A nanobody against a DUF4156 domain-containing protein

A tyrosine lay at the centre of the binding site on this DUF4156 domain-containing protein from Gammaproteobacteria, set in a strand between two aspartates. Charged helical residues and nearby loops completed the surface. All structures and binding effects described here were computed rather than measured.

Target sequence: MKKIIAGLALTLITSVSYAETFSCTTYSDGKAAEEKQKVNASKKAVAESKAASRLKKAGVKFDYVDCK

Starting nanobody sequence: QVQLVESGGGLVQAGGSLRLSCAASGRTDSILAMGWFRQAPGKEREFVAAIAWISGTTYYADSVKGRFTISRDNAKNTVYLQMNSLKPEDTAVYYCAAGTRRGGRLTDANTYDYWGQGTQVTVSS

Predicted starting complex, target first:
């Protein structure tokens, strides 16, 4: 179910590239957290906003988020 | 691409208060951190306070905790330093700084790539 459907959907959707999966790194006091967030978004800035909102709701202290 | 203009410095008696302002202009959408540093004659520039622009997280030097408060006004692209209970040892030139790169410590001067001209604060005993 999951991998076959994801593979076919990824193939079709990549021809119309509306959203990407970003890997988002959280920085605090000059240190990058080892765990990264996976975020689906149309562009880097949107991904970073989503990742930052999740951290705020979770009460996590941070300085920056960098999504690639 | 970012210009910083400081104001609010001056002469004040010990125990008094001052509020510094730093207005940012230009490519302000690139700002990720803003802070205040100070330098007294014959001393190295030292960290005072900083704010992470996205999260609002603040940092303070131990020497100013409980006396100084950093804040921001998003609509004016301005950061403030409220300085209460001033002491003669707070006498220094105060510099506003803005950082546009990720990954640096907000307490580290090397994190900041734009600097104001400085404003003198003199605290008389």
């Amino acid at each position: 179910m999951k991998k076959i459907i994801a593979g076919l959907a990824l193939t079709l959707i990549t021809s119309v590239s509306y959203a990407e999966t970003f890997s988002c790194t959280t920085y605090s006091d000059g240190k990058a957290a080892e765990e990264k967030q996976k975020v689906n978004a149309s562009k880097k800035a949107v991904a970073e906003s989503k990742a930052a909102s999740r951290l705020k709701k979770a009460g996590v202290k941070f300085d920056y988020v960098d999504c690639k | 691409q970012v210009q910083l203009v400081e104001s609010g410095g001056g002469l004040v008696q010990a125990g008094g208060s001052l509020r510094l302002s730093c207005a940012a202009s230009g490519r302000t959408d690139s700002i990720l951190a803003m802070g205040w540093f100070r330098q007294a004659p014959g001393k190295e520039r030292e960290f005072v306070a900083a704010i992470a622009w996205i999260s609002g997280t603040t940092y303070y030097a131990d020497s100013v905790k409980g006396r100084f408060t950093i804040s921001r006004d998003n609509a004016k692209n301005t950061v403030y330093l409220q300085m209460n209970s001033l002491k003669p040892e707070d006498t220094a030139v105060y510099y506003c700084a803005a950082g546009t790169r990720r990954g640096g410590r907000l307490t580290d001067a090397n994190t900041y790539d734009y600097w104001g001209q400085g404003t003198q604060v003199t605290v008389s005993s």

Residues were numbered sequentially along each chain, without an antibody numbering scheme. In the starting model, the central tyrosine, target Y64, was contacted by nanobody L32 in CDR1 and by R102, G104 and L106 in CDR3. CDR2 lay along target K61, F62 and D63, while nanobody R105 paired with target D29. Each mutant was built on the best design up to that point, called the reference, and compared with it. Mutations always refer to the nanobody.

1. Y59R and L106G together gave a large predicted loss. In the reference, Y59 in CDR2 packed against target K61 and D63 and hydrogen-bonded to D63, and L106 in CDR3 rested on target D63 and Y64. The mutant could not be docked with confidence. Arginine might have complemented the aspartate, but the pair removed both an aromatic ring and a hydrophobic side chain from the strand.

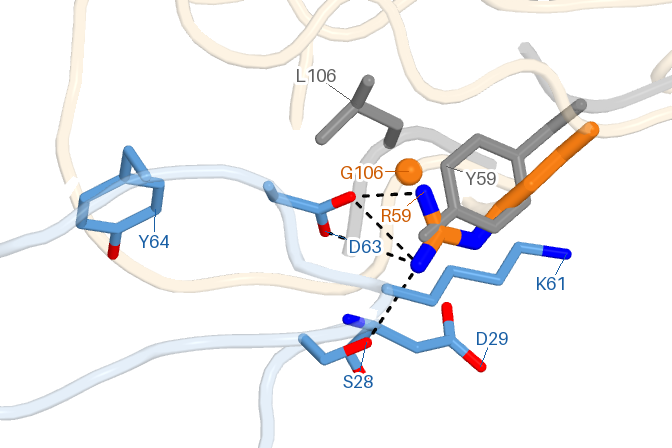
Y59R and L106G near target D29, K61, D63 and Y64, with old side chains in gray, new ones in orange and target residues in blue. Only one of the repeated predictions is pictured each time, with dashes for its possible hydrogen bonds; a bond that most other predictions lack is treated as absent in the text.

2. A52S with R102T left predicted binding essentially unchanged, and neither was retained. In CDR2, S52 kept the alanine's contact with target D63 and added a hydrogen bond to its backbone. In CDR3, T102 still packed on target Y64 and D66, but gave up the arginine's salt bridge to E48 and hydrogen bond to the V65 backbone. It also removed a positive charge from beside target K44, so the effects may have cancelled.

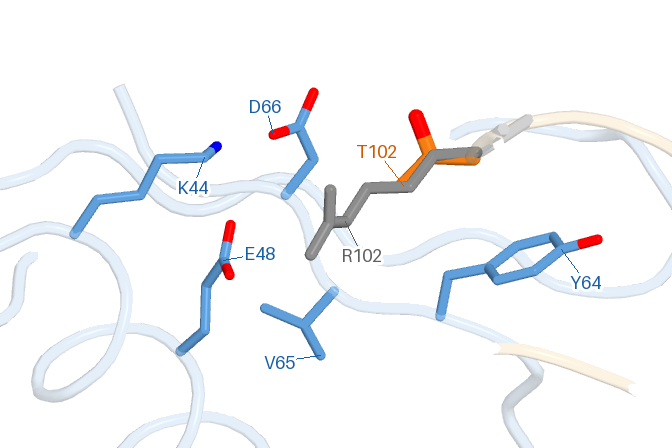
R102T with target K44, E48, Y64, V65 and D66.

3. Combining L32K with R102P produced a predicted gain, and this mutant became the reference. K32 lay against target Y64 as the leucine had. P102 kept the packing on target Y64 and D66 while shedding the arginine's polar bonds and its proximity to K44. Threonine had done the same, so charge relief alone was an incomplete explanation. Proline may have stiffened CDR3, or the lysine may have contributed.

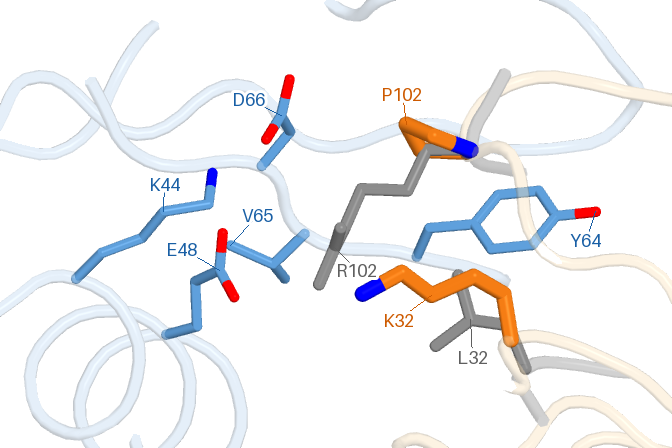
R102P and L32K with target K44, E48, Y64, V65 and D66.

4. A large predicted loss followed S55R and L106F. S55 in CDR2 had hydrogen-bonded to the backbone of target F62 and fitted against F62 and D63, while L106 covered D63 and Y64. No reliable complex emerged. Both replacements were bulkier, and either could have crowded the close approach to the strand.

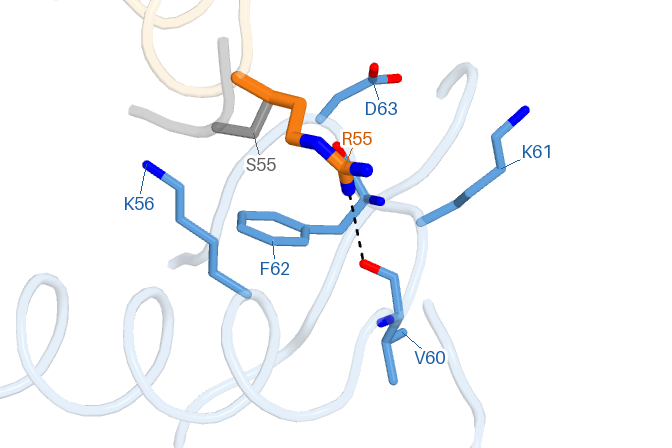
S55R beside target K56, K61, F62 and D63.

5. The A52P and G103L mutant showed a large predicted loss. P52 still touched target D63. In CDR3, G103 had only grazed target Y27, G30 and Y64, whereas L103 bonded to Y64 through its backbone. Nanobody K32 gained a salt bridge to target E48 and a hydrogen bond to the V65 backbone, but came close to the like-charged K44. Nanobody T57 lost its hold on target K61 and F62, suggesting that the new bonds came at the cost of displacing CDR2.

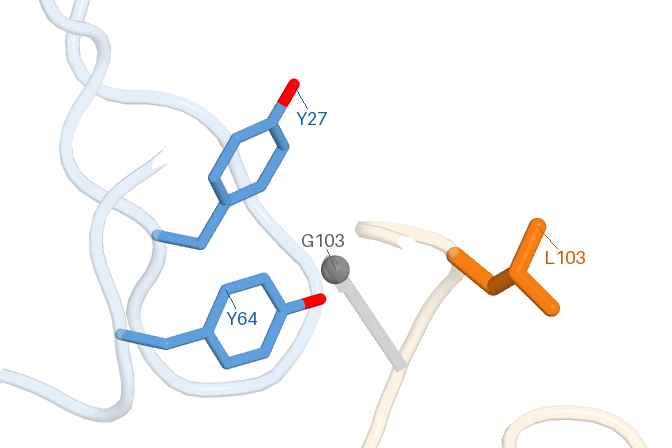
G103L with target Y27 and Y64.

6. Y59K paired with R105T resulted in a large predicted loss. Y59 had packed on and hydrogen-bonded to target D63, and R105 in CDR3 had formed a salt bridge with the loop residue D29. The mutant had no dependable binding mode. Threonine could not preserve that ion pair, and a flexible lysine was probably a poor substitute for the ring despite its suitable charge.

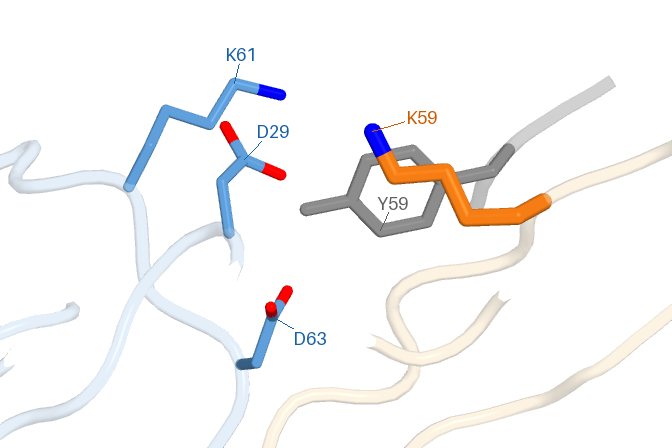
Y59K near target D29, K61 and D63.

7. I31T, G56D and G103T yielded a predicted gain and were all carried forward. Position 31 in CDR1 made no steady target contact with either side chain. D56 in CDR2 just reached target K56, an opposite charge, and T103 packed on target Y27, which the glycine had only brushed. Nanobody I54 gained contact with target E48, while P102 left target Y64. The added packing may have helped, but no single mutation could be credited.

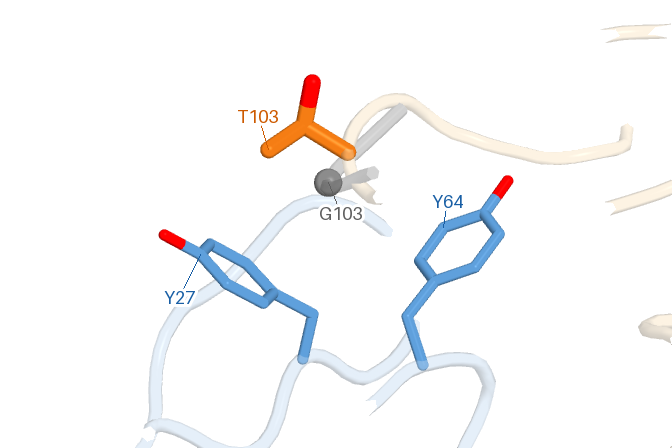
G103T with target Y27 and Y64.

8. With P102A and R105H, the predicted loss was large. P102 had rested on target D66 and R105 had paired with target D29, but the mutant's position on the target was uncertain. Histidine is shorter than arginine and mostly uncharged at neutral pH, so it was unlikely to sustain the salt bridge. Alanine may also have loosened the loop.

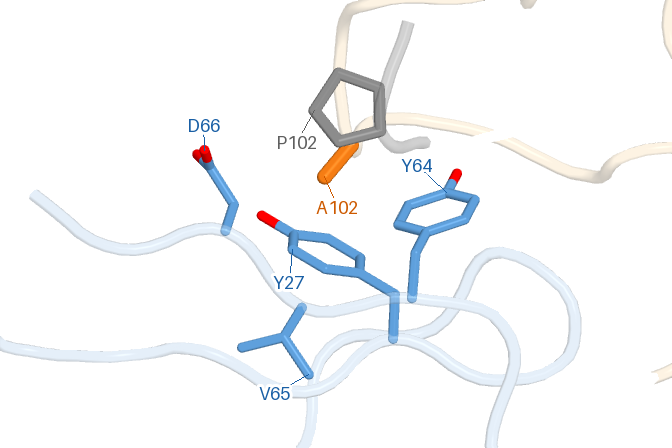
P102A with target Y27, Y64, V65 and D66.

9. P102V and T103Y also led to a large predicted loss. V102 moved from target D66 to Y64, Y103 gave up the packing on target Y27, and both bonded to Y64 through their backbones. Nanobody K32 gained a salt bridge to target E48, but I54 lost that glutamate and S55 no longer packed on target D63. As in mutant 5, a bulky residue at 103 accompanied weaker CDR2 contacts, consistent with a shift in how the nanobody sat.

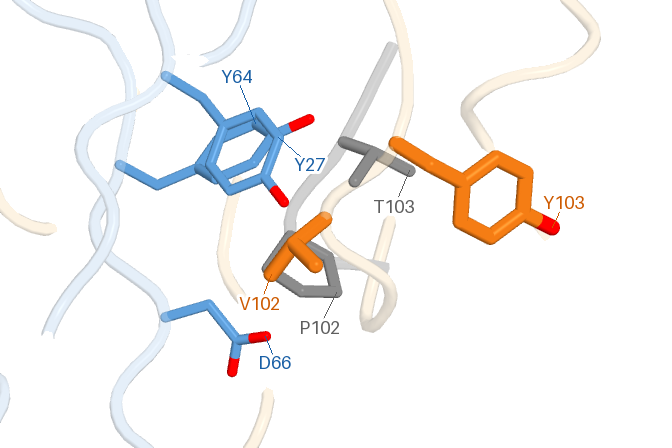
T103Y and P102V with target Y27, Y64 and D66.

10. Introducing I54N and S55E into CDR2 caused a large predicted loss. I54 had packed on the helix at target E48 and A52, with a backbone hydrogen bond to K56, and S55 had bonded to the backbone of target F62 and D63. No confident placement was found. Asparagine offered less hydrophobic surface to the helix, and glutamate would have brought extra length and negative charge near target D63.

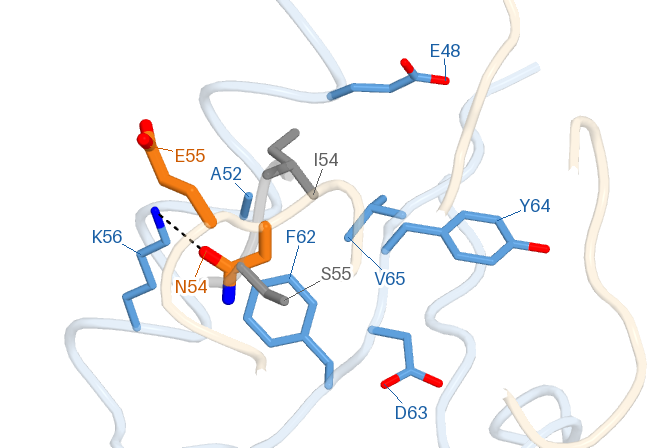
I54N and S55E with target E48, A52, K56, F62, D63 and Y64.

11. For A33S, T103S and L106H, the outcome was a large predicted loss. A33 in CDR1 had skimmed target Y64, T103 had packed on target Y27, and L106 had covered target D63 and Y64. The resulting model was too uncertain to assign contacts. All three mutations made the surface more polar, plausibly a poor match for the two tyrosine rings.

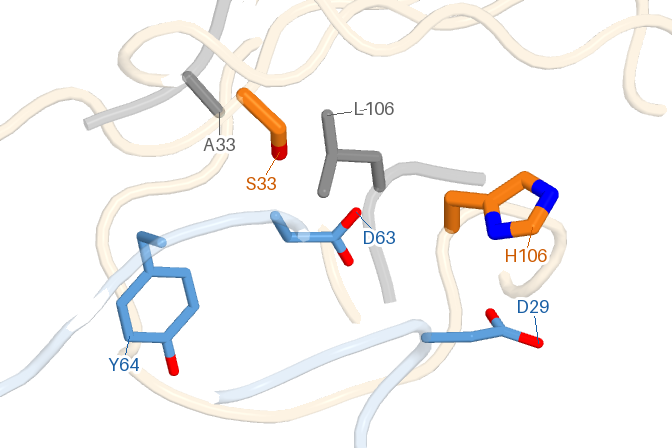
L106H and A33S near target D29, D63 and Y64.

12. P102Y with T103G brought a predicted gain and replaced the reference. Where proline had packed only on target D66, Y102 spanned helix and strand, packing on target K44, E48, V65 and D66 and hydrogen-bonding to E48. A long, neutral ring with a hydroxyl appeared well suited to lie between these opposite charges. The restored G103 gave up firm contact with target Y27, but may have allowed the loop to accommodate the ring. Nanobody S55 lost its contacts with target D63.

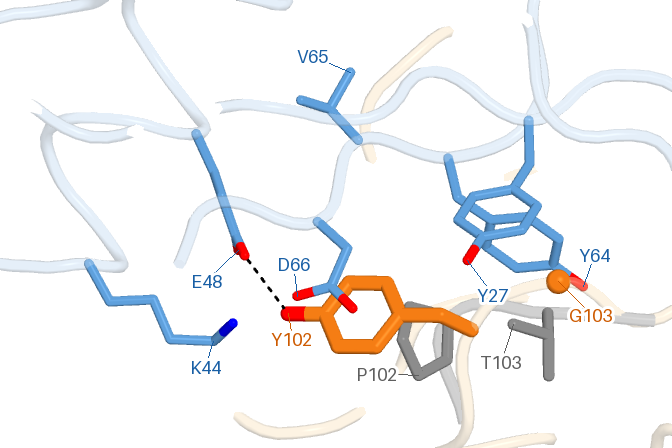
P102Y and T103G with target Y27, K44, E48, Y64, V65 and D66.

13. G103T and L106D incurred a large predicted loss. G103 had lightly touched target Y27, G30 and Y64, and L106 had packed on target D63 and Y64. The mutant did not settle into a credible complex. Because T103 had been accommodated in mutant 7, the likelier cause was D106, which replaced a hydrophobic contact with a negative charge beside target D63.

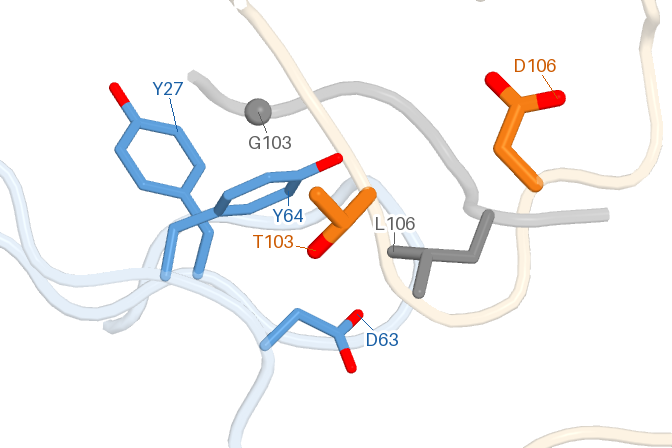
G103T and L106D, laid onto the earlier design's pose, with target Y27, D63 and Y64.

14. Y102I combined with G104A registered a large predicted loss. I102 packed on target Y64 and D66, but lost the tyrosine's contacts with K44, E48 and V65. A104 preserved the glycine's backbone hydrogen bond to target Y64. Nanobody I54 also came away from target E48 and A52. Weaker contact with the helix probably contributed, although strain from the added methyl at 104 could not be excluded.

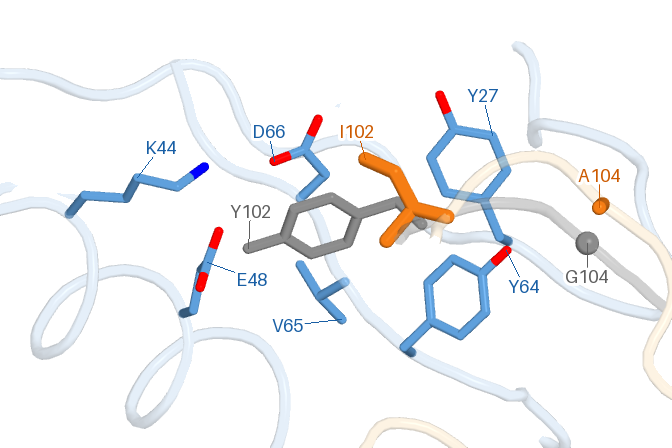
Y102I and G104A with target Y27, K44, E48, Y64, V65 and D66.

15. The predicted loss from S55L and R105W was large. The reference used S55 to hydrogen-bond to the backbone of target F62 and R105 to pair with target D29, and the mutant lacked a well-defined pose. Neither the serine hydroxyl nor the arginine charge remained, and extra hydrophobic bulk apparently did not compensate.

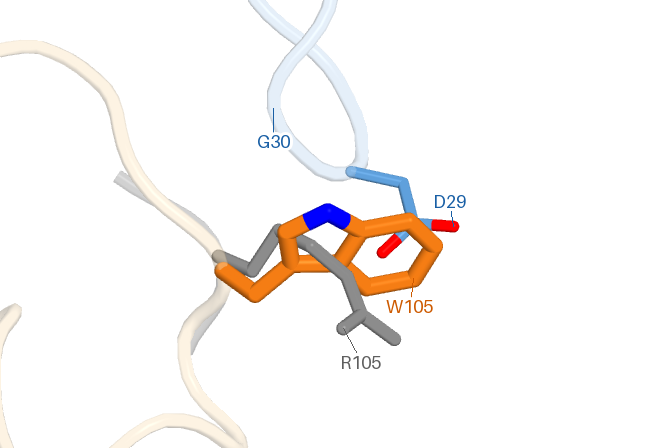
R105W, laid onto the earlier design's pose, with target D29 and G30.

16. S55L, Y102V and R105S likewise ended in a large predicted loss. These mutations removed the serine at target F62, the ring bridging target K44 and E48 to the strand, and the charge facing target D29. Docking was inconclusive. Replacing R105 with a small residue fared no better than replacing it with a large one, although S55L was present in both mutants.

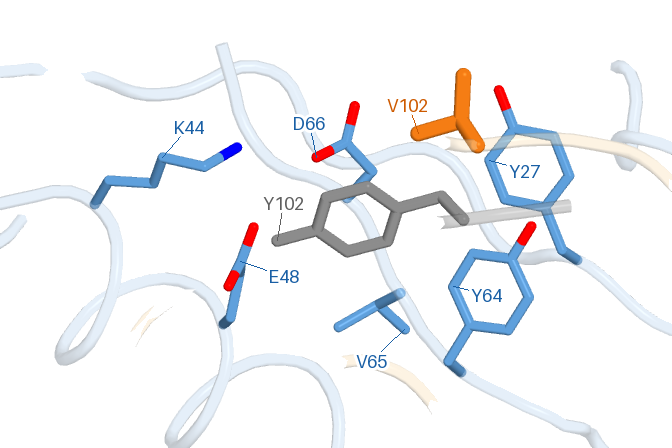
Y102V with target Y27, K44, E48, Y64, V65 and D66.

17. Y102R with G103T gave a predicted loss. R102 formed salt bridges with target E48 and D66, bonded to the V65 backbone and packed on Y64 and D66. However, it replaced the tyrosine's packing on target K44 with a nearby like charge. T103 only grazed target Y64 and did not regain Y27. Nanobody D56 also paired with target K56, and Y59 touched target K61. The added ion pairs did not make up the difference, perhaps because exposed charges must compete with water.

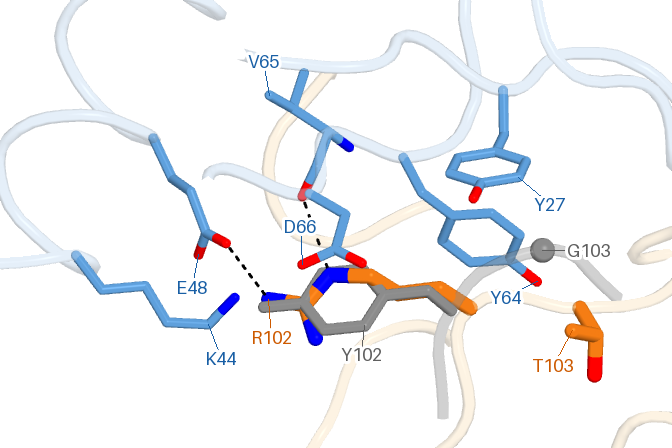
Y102R and G103T with target Y27, K44, E48, Y64, V65 and D66.

18. S55E together with Y102N produced a large predicted loss. S55 had bonded to the backbone of target F62, and Y102 had stretched from target V65 and D66 to the helix. No trustworthy pose remained. Asparagine could donate a hydrogen bond but lacked the ring's reach, and glutamate was probably too long for the serine's place, as in mutant 10.

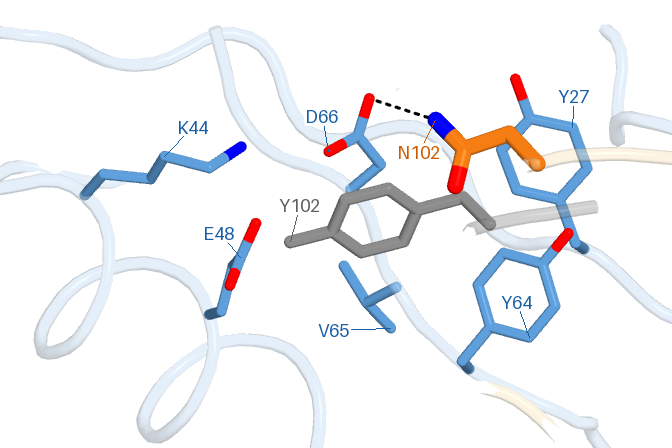
Y102N with target Y27, K44, E48, Y64, V65 and D66.

19. Y102L and L106R resulted in a large predicted loss. Y102 had hydrogen-bonded to target E48 and L106 had packed on target D63 and Y64, whereas the mutant could not be positioned reliably. Leucine lacked the hydroxyl, and arginine, although opposite in charge to D63, was presumably a poor replacement for compact hydrophobic packing.

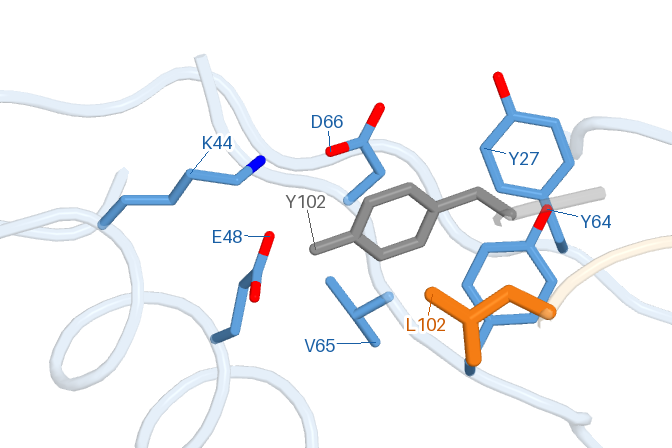
Y102L with target Y27, K44, E48, Y64, V65 and D66.

Mutant 12 was the best design overall, with a confidently modelled interface and a large predicted gain over the starting nanobody. It differed from the start by I31T, L32K, G56D and R102Y.

Final nanobody sequence: QVQLVESGGGLVQAGGSLRLSCAASGRTDSTKAMGWFRQAPGKEREFVAAIAWISDTTYYADSVKGRFTISRDNAKNTVYLQMNSLKPEDTAVYYCAAGTRYGGRLTDANTYDYWGQGTQVTVSS

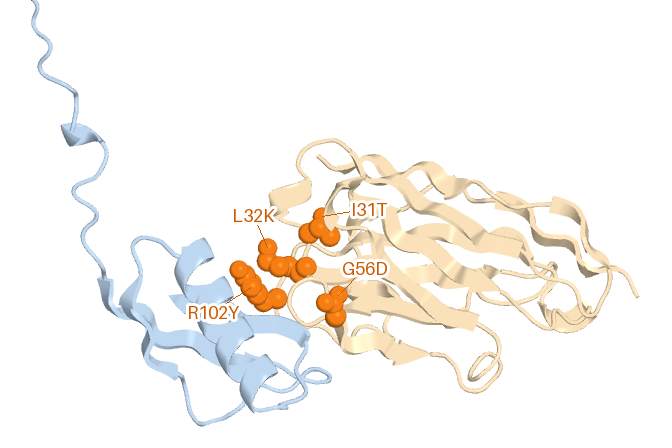
The final complex, with the target in pale blue, the nanobody in pale orange and side chains that differ from the start as orange spheres.

The predictions favored a binder that held the target's F62 to D66 segment while also reaching the helix and the D29 loop. On the nanobody, this meant a small hydroxyl residue at 55 for the backbone of target F62, tyrosine at 59 for D63, arginine at 105 for D29, and leucine at 106 over D63 and Y64. Every mutant that altered one of these positions lost its confident pose, although each carried other mutations too, so the individual requirements remained inferences. Nanobody A52 and T57 added contacts along the same segment, and K32 and the G104 backbone engaged target Y64.

At the helix, the models favored hydrophobic I54 against target E48 and A52, and a neutral tyrosine at nanobody position 102 that packed on target K44 and hydrogen-bonded to E48. Position 103 suited a small residue, glycine beside Y102 or threonine beside P102. The predictions argued against bulk at 55 or 103, negative charge near target D63, loss of the charge facing target D29, and salt bridges gained at the expense of existing packing.